Designing a nanobody against a PqqD family protein

A surface that mixes hydrocarbon side chains, acidic groups and the exposed edge of a strand asks several things of a binder at once: it must cover the nonpolar parts, accommodate the charges and find partners for backbone groups taken away from water. The target here, a PqqD family protein from Nocardioides, presents such a surface, and the binder is a 123-residue nanobody. None of these candidates has been made or assayed, so every structure and every effect on binding is a prediction.

Target sequence: MTTYAIADDIAWVSREELDAGGLPVAYVAPLPHGPAVVLEGSACLVWLLVAQGGTLEEIVEEAAELAGLAPSEVAADVEVLLTDLVAMGVVRTQ

Starting nanobody: QVQLVESGGGLAKPGGSLRLSCVATGTIPRITSMGWYRQAPGKDRELVAEITSSGTITYADSVKGRFTISRDDAKNAVYLQMSDLKSEDTAVYYCNIWLRPIHGPFGYLHEYWGQGTRVTVSS

Folding the sequences together gives this model.
């Protein structure tokens, strides 16, 4: 029903490199001079799922699988994160 | 929701002083860094001063020795004391803060900018 996707005019890059001892990270910024967001670890993974597009349920199920948790264990936190990203203008709903 | 309220800008003569203030209001998660940037007409926005939550301070070379940054964590505020002002300091000054919200396993850093306060130094 409602789907989430990256908003228009957003520049972003993700790094999933682990050889430096770091977690995945995504650097996200609205163009041309919007405020930046740095999504770390599990938040970066949710961002990558949003980049594919999908419903809340689809994103929750994939996020839960990646975390090794039941969907019910992460659903509220995923929804709050997505709500924040929409409010910041980096994610849109349709 | 976080909002930044800037004050203290205005007109000064060379050699004068101004004190900029920026207060973050709303629901404020952990603030990691606070700082000031400026943008002069026809130039790119540049860092003026930054102070981290651990107290590490960085100044642009052009203001070192003349400007002093400080923060008040109880008030979620950052200040810029500007002394010995020069015409080259004329710019719009922007408050900049980084917050670290956390929702369960999901943490991220989010940058916030003030609307800008104008500083004009003219003889």
């Amino acid at each position: 029903m409602t789907t989430y996707a990256i908003a228009d005019d957003i520049a972003w890059v993700s790094r999933e490199e682990l050889d430096a001892g770091g977690l995945p990270v995504a650097y996200v910024a609205p163009l041309p001079h919007g405020p930046a967001v740095v999504l770390e670890g599990s938040a970066c993974l949710v961002w990558l799922l949003v980049a594919q597009g999908g419903t809340l349920e689809e994103i929750v199920e994939e996020a839960a699988e990646l975390a090794g948790l039941a969907p019910s264990e992460v659903a509220a936190d995923v929804e709050v994160l997505l709500t924040d990203l929409v409010a910041m203008g980096v994610v849109r709903t349709q | 929701q976080v909002q930044l309220v800037e004050s203290g800008g205005g007109l000064a003569k060379p050699g004068g002083s101004l004190r900029l203030s920026c207060v973050a209001t709303g629901t404020i998660p952990r603030i990691t860094s606070m700082g000031w940037y400026r943008q002069a007409p026809g130039k790119d926005r540049e860092l003026v001063a930054e102070i981290t939550s651990s107290g590490t301070i960085t100044y642009a070379d052009s203001v070192k020795g003349r400007f002093t940054i400080s923060r008040d964590d109880a008030k979620n505020a950052v200040y810029l004391q500007m002394s010995d002002l020069k015409s080259e300091d004329t710019a719009v000054y922007y408050c900049n803060i980084w917050l670290r919200p956390i929702h369960g396993p999901f943490g991220y850093l989010h940058e916030y900018w003030g609307q800008g306060t104008r500083v004009t130094v003219s003889s």

Residues are numbered sequentially along each chain, without an antibody numbering scheme. All the substitutions fall in the nanobody's third binding loop, CDR3. Each candidate is compared with the parent sequence, meaning the best design up to that point.

1. Q: Binder Gly104 only grazes the target's Asp77. What does G104H do? A: It gives a much poorer predicted binder, with no reliable placement on the target. The slight original contact does not explain this. Glycine may allow a backbone turn that histidine disfavors, or there may be no room for a side chain.

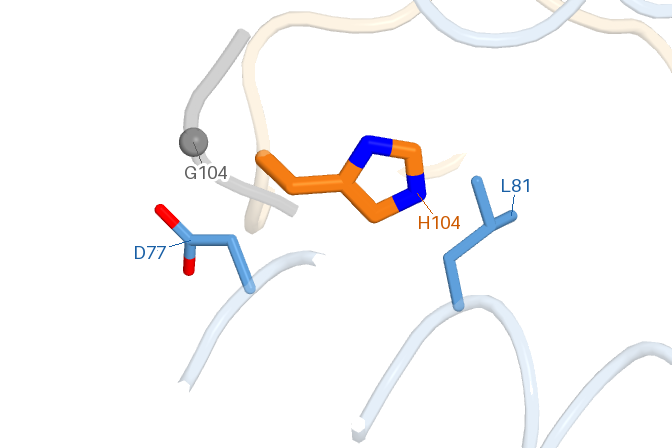
G104H is laid onto the parent's pose near target Asp77 and Leu81, with the old side chain gray, the new one orange and target residues blue. Throughout, dashed lines are the polar contacts of just the one model drawn; the discussion ignores those that don't recur across predictions.

2. Q: Binder Phe106 packs against the target's helical residues Ser42, Ala43, Val46, Asp77, Val78 and Leu81. How does F106K fare? A: Predicted binding is far poorer, and the model settles on no clear complex. Although Asp77 offers an opposite charge, the patch is mostly nonpolar, and a flexible, charged lysine probably cannot replace the ring's broad face.

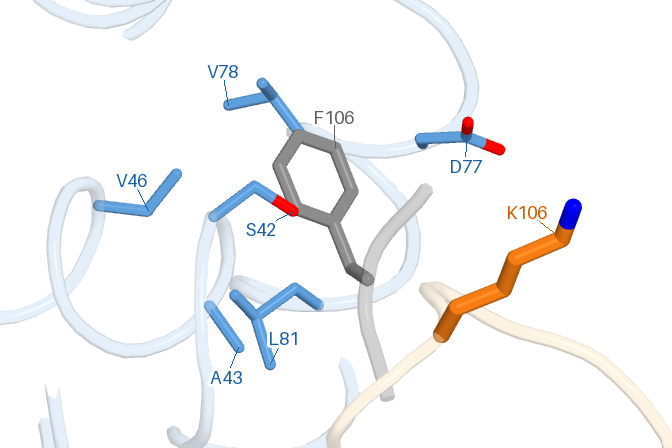
F106K is shown with target Ala43, Val46, Asp77 and Leu81.

3. Q: Binder Pro105 rests against target Asp77. What follows from P105T? A: The candidate is a poorer predicted binder, and its position on the target is uncertain. Threonine could in principle hydrogen bond to aspartate, but it lacks the ring with which proline restrains the backbone. That restraint may help present the neighboring Phe106.

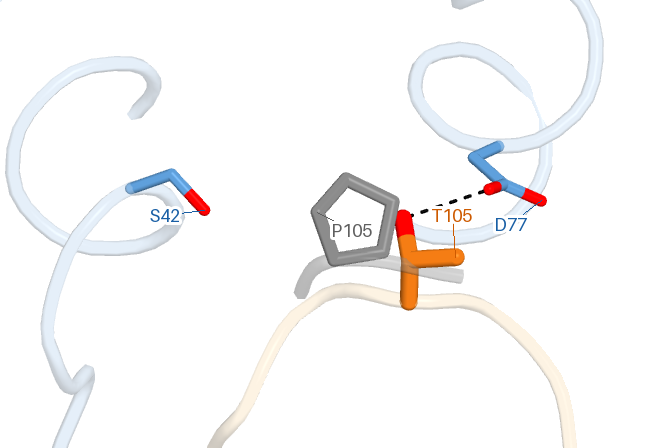
P105T is shown with target Ser42 and Asp77.

4. Q: What if F106R puts arginine where the binder's phenylalanine meets target Val46, Asp77 and Leu81? A: A much poorer predicted binder results, again without a dependable pose. Arginine has a flat end group, but that group is charged and strongly hydrated, which probably makes it costly to bury here.

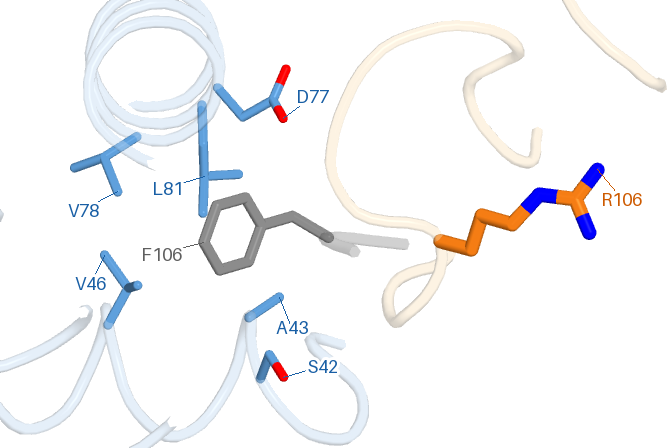
F106R is laid onto the parent's pose beside target Ala43, Val46, Asp77 and Leu81.

5. Q: F106V trades the same ring, lying against target Ala43, Val46 and Val78, for a small nonpolar side chain. What is the effect? A: This candidate is a far poorer predicted binder, and no convincing complex emerges. Being hydrophobic is evidently not enough; valine is probably too short to fill the space.

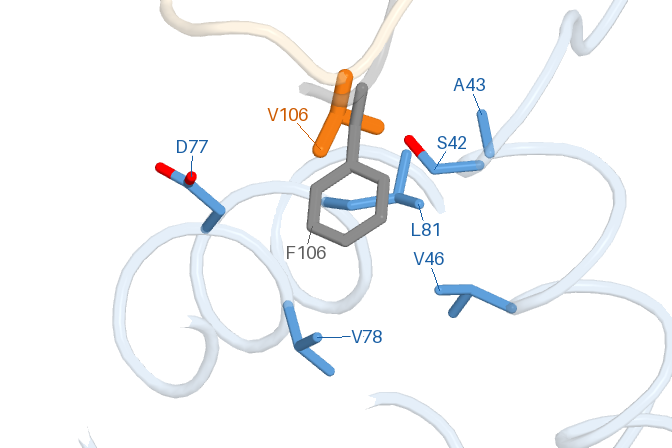
F106V is shown with target Ala43, Val46, Val78 and Leu81.

6. Q: Binder Glu111 packs on target Pro35 and Ala36, and hydrogen bonds to the Ala36 backbone through both its own backbone and its side chain. What does E111M change? A: It makes a much poorer predicted binder whose placement is unresolved. Methionine keeps the backbone groups but cannot reproduce the side-chain bond, which may help fasten this end of the loop.

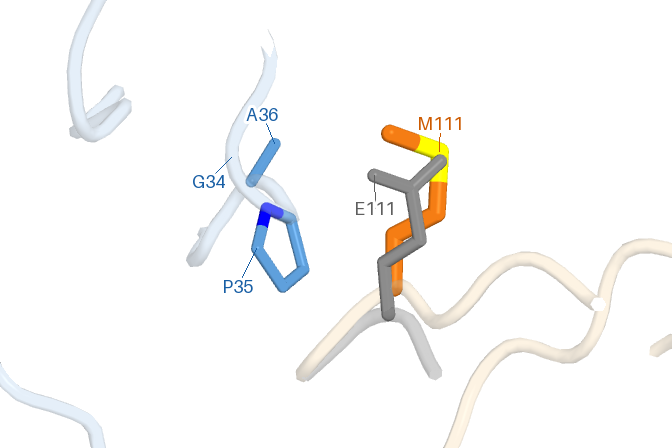
E111M is shown with target Gly34, Pro35 and Ala36.

7. Q: How does P105N, replacing the binder proline that touches target Asp77, compare with the parent sequence? A: It is a far poorer predicted binder, with no trustworthy pose. As with threonine, a possible hydrogen bond to the aspartate seems not to make up for losing proline's shape and rigidity.

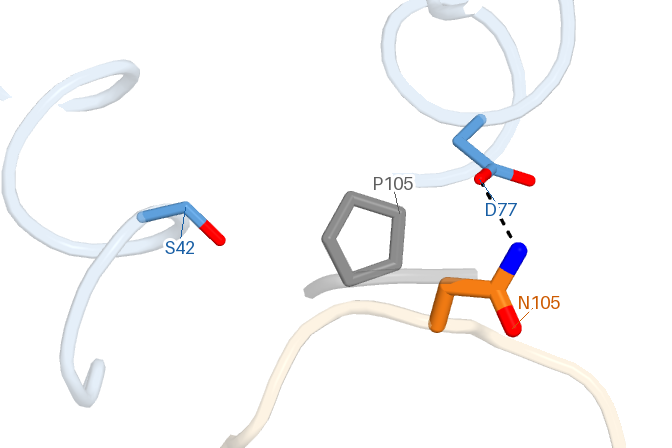
P105N is shown with target Ser42 and Asp77.

8. Q: Binder Phe106 sits on the target's helical patch, while Leu109 packs on target Val38 and pairs with its backbone. What happens with F106D and L109F together? A: The pair yields a much poorer predicted binder that cannot be placed with confidence. A negative charge among nonpolar residues and beside target Asp77 is a plausible cause, but neither substitution is tested alone, so the effect of L109F is unknown.

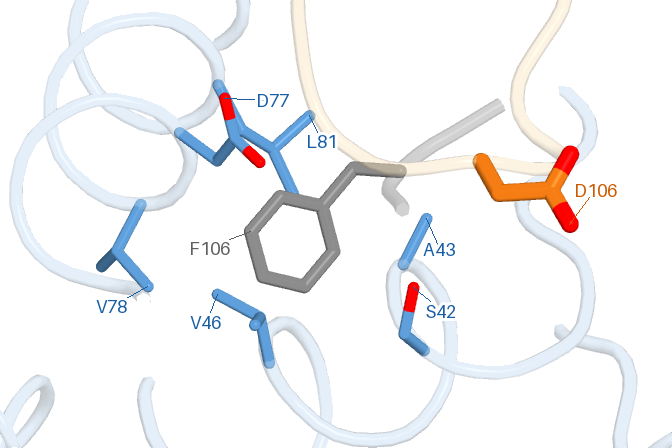
F106D is shown with target Ala43, Val46, Asp77 and Leu81.

9. Q: Binder His110 packs against target Val37 and Met88. Where does H110A lead? A: To a better predicted binder, which becomes the parent sequence. Alanine only brushes target Ala36 and Met88, so added contact is not the explanation. A small side chain may let the loop settle more easily along the target strand, or avoid the cost of partly burying a polar ring.

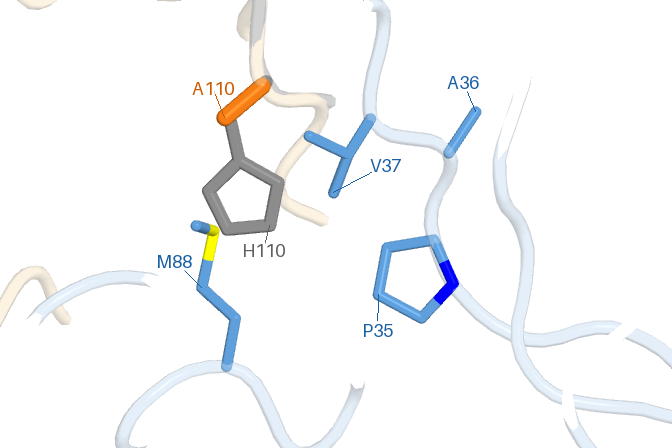
H110A is shown with target Pro35, Ala36, Val37 and Met88.

10. Q: With Ala110 in place, what does F106L do to the binder residue that covers target Val46, Val78 and Leu81? A: The result is a far poorer predicted binder with no well-defined pose. Leucine is nonpolar and longer than valine, yet it also falls short, suggesting that the patch needs the reach and flatness of an aromatic ring.

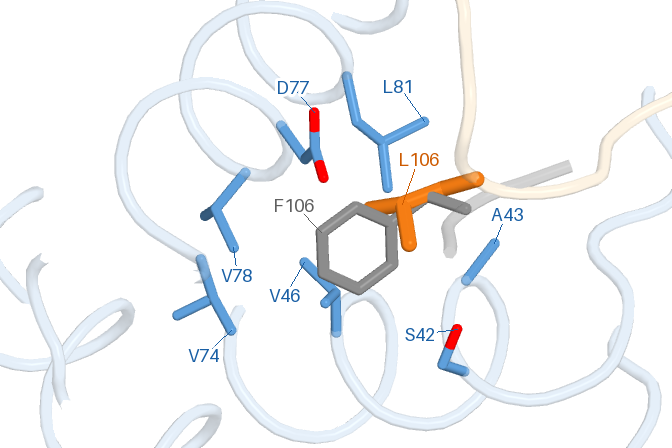
F106L is shown with target Val46, Val74, Val78 and Leu81.

11. Q: F106Y adds a hydroxyl to the ring that packs between target Ala43 and Leu81. How does the candidate compare? A: It is about as good a predicted binder as the parent sequence, which keeps phenylalanine. Tyrosine touches the same target residues: Ser42, Ala43, Val46, Asp77, Val78 and Leu81. The ring appears to be what matters, while the hydroxyl brings no evident gain.

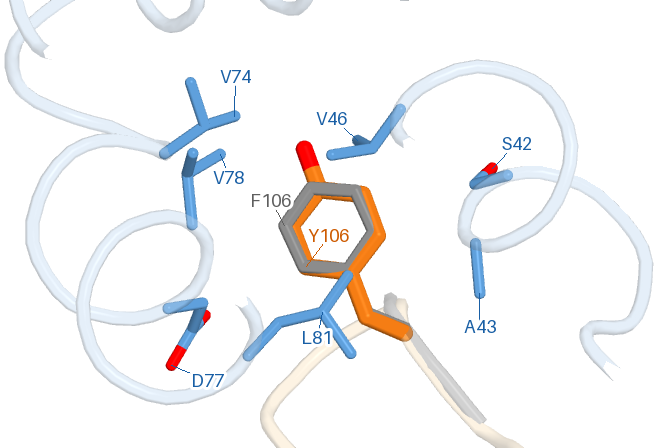
F106Y is shown with target Ser42, Ala43, Val46, Asp77 and Leu81.

12. Q: Neither Pro101 nor Ile102 of the binder makes steady contact with the target. What comes of P101I with I102V? A: Together they give a better predicted binder, and both are carried forward. Ile101 just reaches target Asp84, and Val102 still has no lasting contact. The contacts say little about the gain; a change in the loop's preferred shape is possible, and neither substitution can be credited alone.

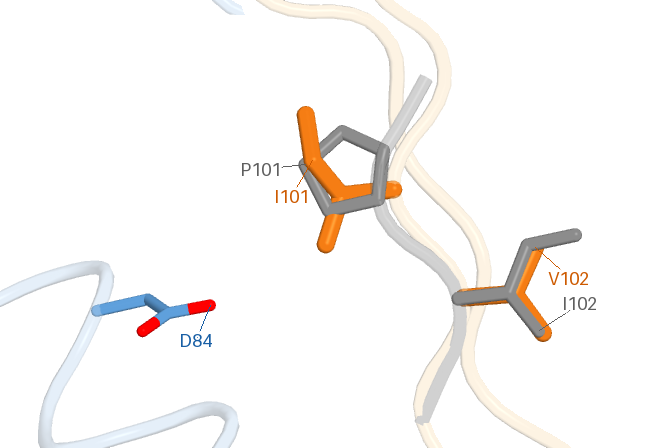
P101I and I102V are shown with target Asp84.

13. Q: Binder Arg100 forms a salt bridge with target Glu40, and Ala110 lightly touches target Ala36 and Met88. What about R100L combined with A110H? A: This is a poorer predicted binder. Leu100 has no steady target contact, while His110 again packs on Val37 and Met88, and binder Tyr108 gains contact with Val37. Losing the charge pair may contribute, but the candidate also undoes the favorable H110A, so the cost cannot be apportioned.

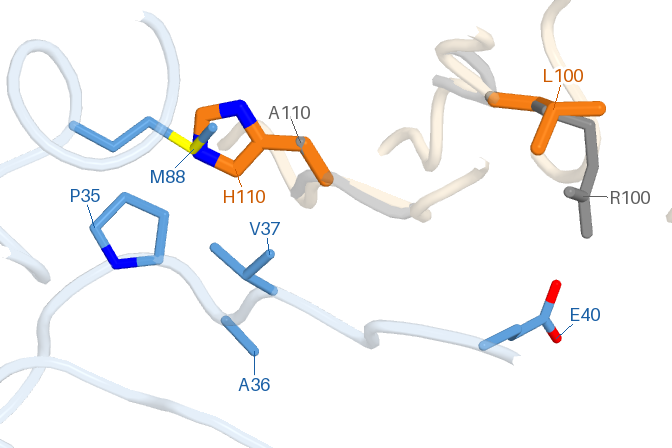
A110H and R100L are shown with target Val37, Glu40 and Met88.

14. Q: Binder Trp98 packs on target Ala36 and Val38. Binder Tyr108 lies against target Leu39, Leu81, Asp84 and Met88 and hydrogen bonds to Asp84. How do W98Y and Y108S fare together? A: They produce a much poorer predicted binder, lacking a reliable pose. Serine keeps a hydroxyl but has neither tyrosine's reach nor its packing surface. That is a likely cause, although the smaller ring at position 98 may share responsibility.

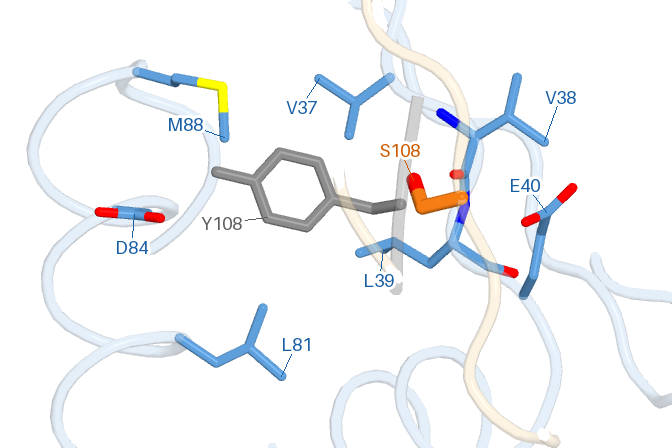
Y108S is laid onto the parent's pose near target Leu39, Leu81, Asp84 and Met88.

15. Q: What does A110L do where the binder's alanine skims target Ala36 and Met88? A: Leucine makes the candidate a poorer predicted binder. It packs on target Pro35, while binder Tyr108 picks up target Val37 and binder Leu109 picks up target Glu40. However, binder Glu111 loses its side-chain hydrogen bond to the Ala36 backbone. Extra bulk seems to shift the loop, consistent with alanine also outperforming histidine here.

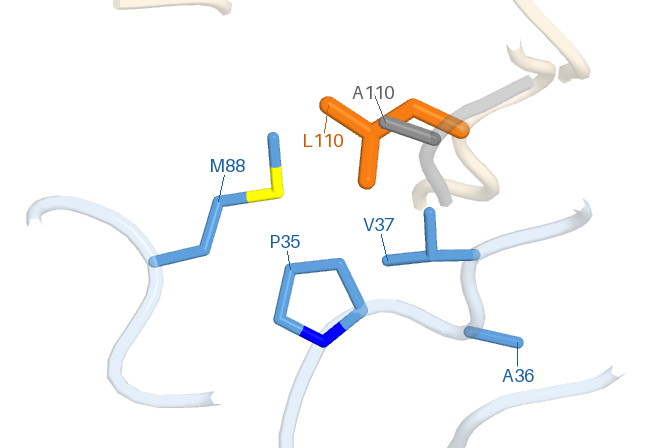
A110L is shown with target Pro35, Ala36, Val37 and Met88.

16. Q: W98L replaces the binder tryptophan that covers target Ala36 and Val38. What is the outcome? A: The candidate is a poorer predicted binder. Leu98 makes no steady target contact, and the side-chain bond from binder Glu111 to Ala36 is again lost. Binder Phe106, Tyr108 and Tyr112 gain contacts with target Val74, Val37 and Pro35, respectively, without making up the difference. Tryptophan's large ring probably spans a gap that leucine cannot.

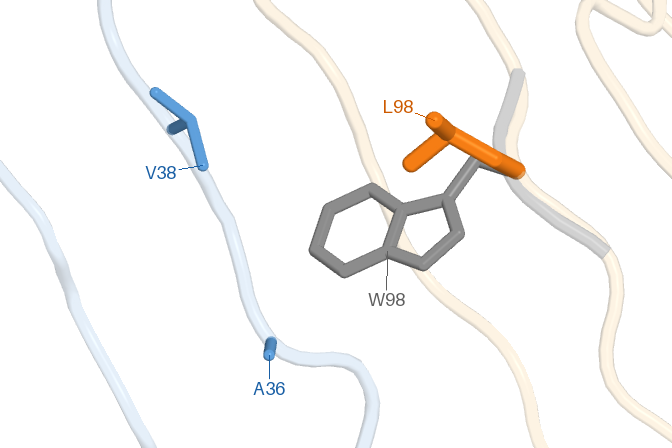
W98L is shown with target Ala36 and Val38.

17. Q: Binder Tyr112 has no steady contact with the target. What does Y112K do? A: It gives a better predicted binder and is kept. Lysine makes no steady contact either, so direct interactions do not explain the result. Its positive charge might suit this acidic target at a distance, or it might alter the loop's conformation.

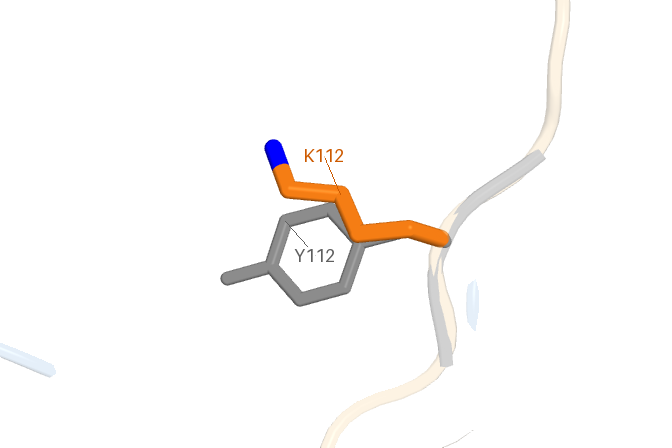
Y112K is shown with no target residue close enough to be drawn.

The best design overall is candidate 17, which carries P101I, I102V, H110A and Y112K. It is a far better predicted binder than the starting nanobody, and its interface is modelled with confidence.

Final nanobody: QVQLVESGGGLAKPGGSLRLSCVATGTIPRITSMGWYRQAPGKDRELVAEITSSGTITYADSVKGRFTISRDDAKNAVYLQMSDLKSEDTAVYYCNIWLRIVHGPFGYLAEKWGQGTRVTVSS

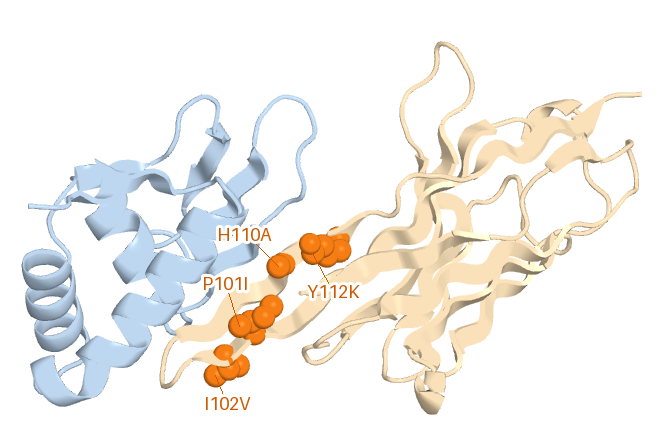
The final complex is shown with the target pale blue, the binder pale orange and the side chains that differ from the start as orange spheres.

For this target, the predictions favor an aromatic ring at binder position 106, either phenylalanine or tyrosine, against the helical patch around target Val46, Val78 and Leu81. They also favor Gly104 and Pro105 leading into it, Trp98 over target Ala36 and Val38, and Glu111 bonded to the Ala36 backbone.

The modelled interface further rests on backbone pairing of binder Gly107, Leu109 and Glu111 with target Glu40, Val38 and Ala36. Binder Tyr108 combines nonpolar packing with a hydrogen bond to target Asp84, which binder His103 also bonds, and binder Arg100 pairs with target Glu40. These side chains look worth keeping, though none is changed in isolation.

The predicted gains come at the margins: a small alanine at binder position 110, Ile101 together with Val102, and lysine at 112. The predictions argue against charged or aliphatic residues at 106, bulk at 104 or 110, threonine or asparagine at 105, leucine at 98, and giving up the side-chain hydrogen bond at 111.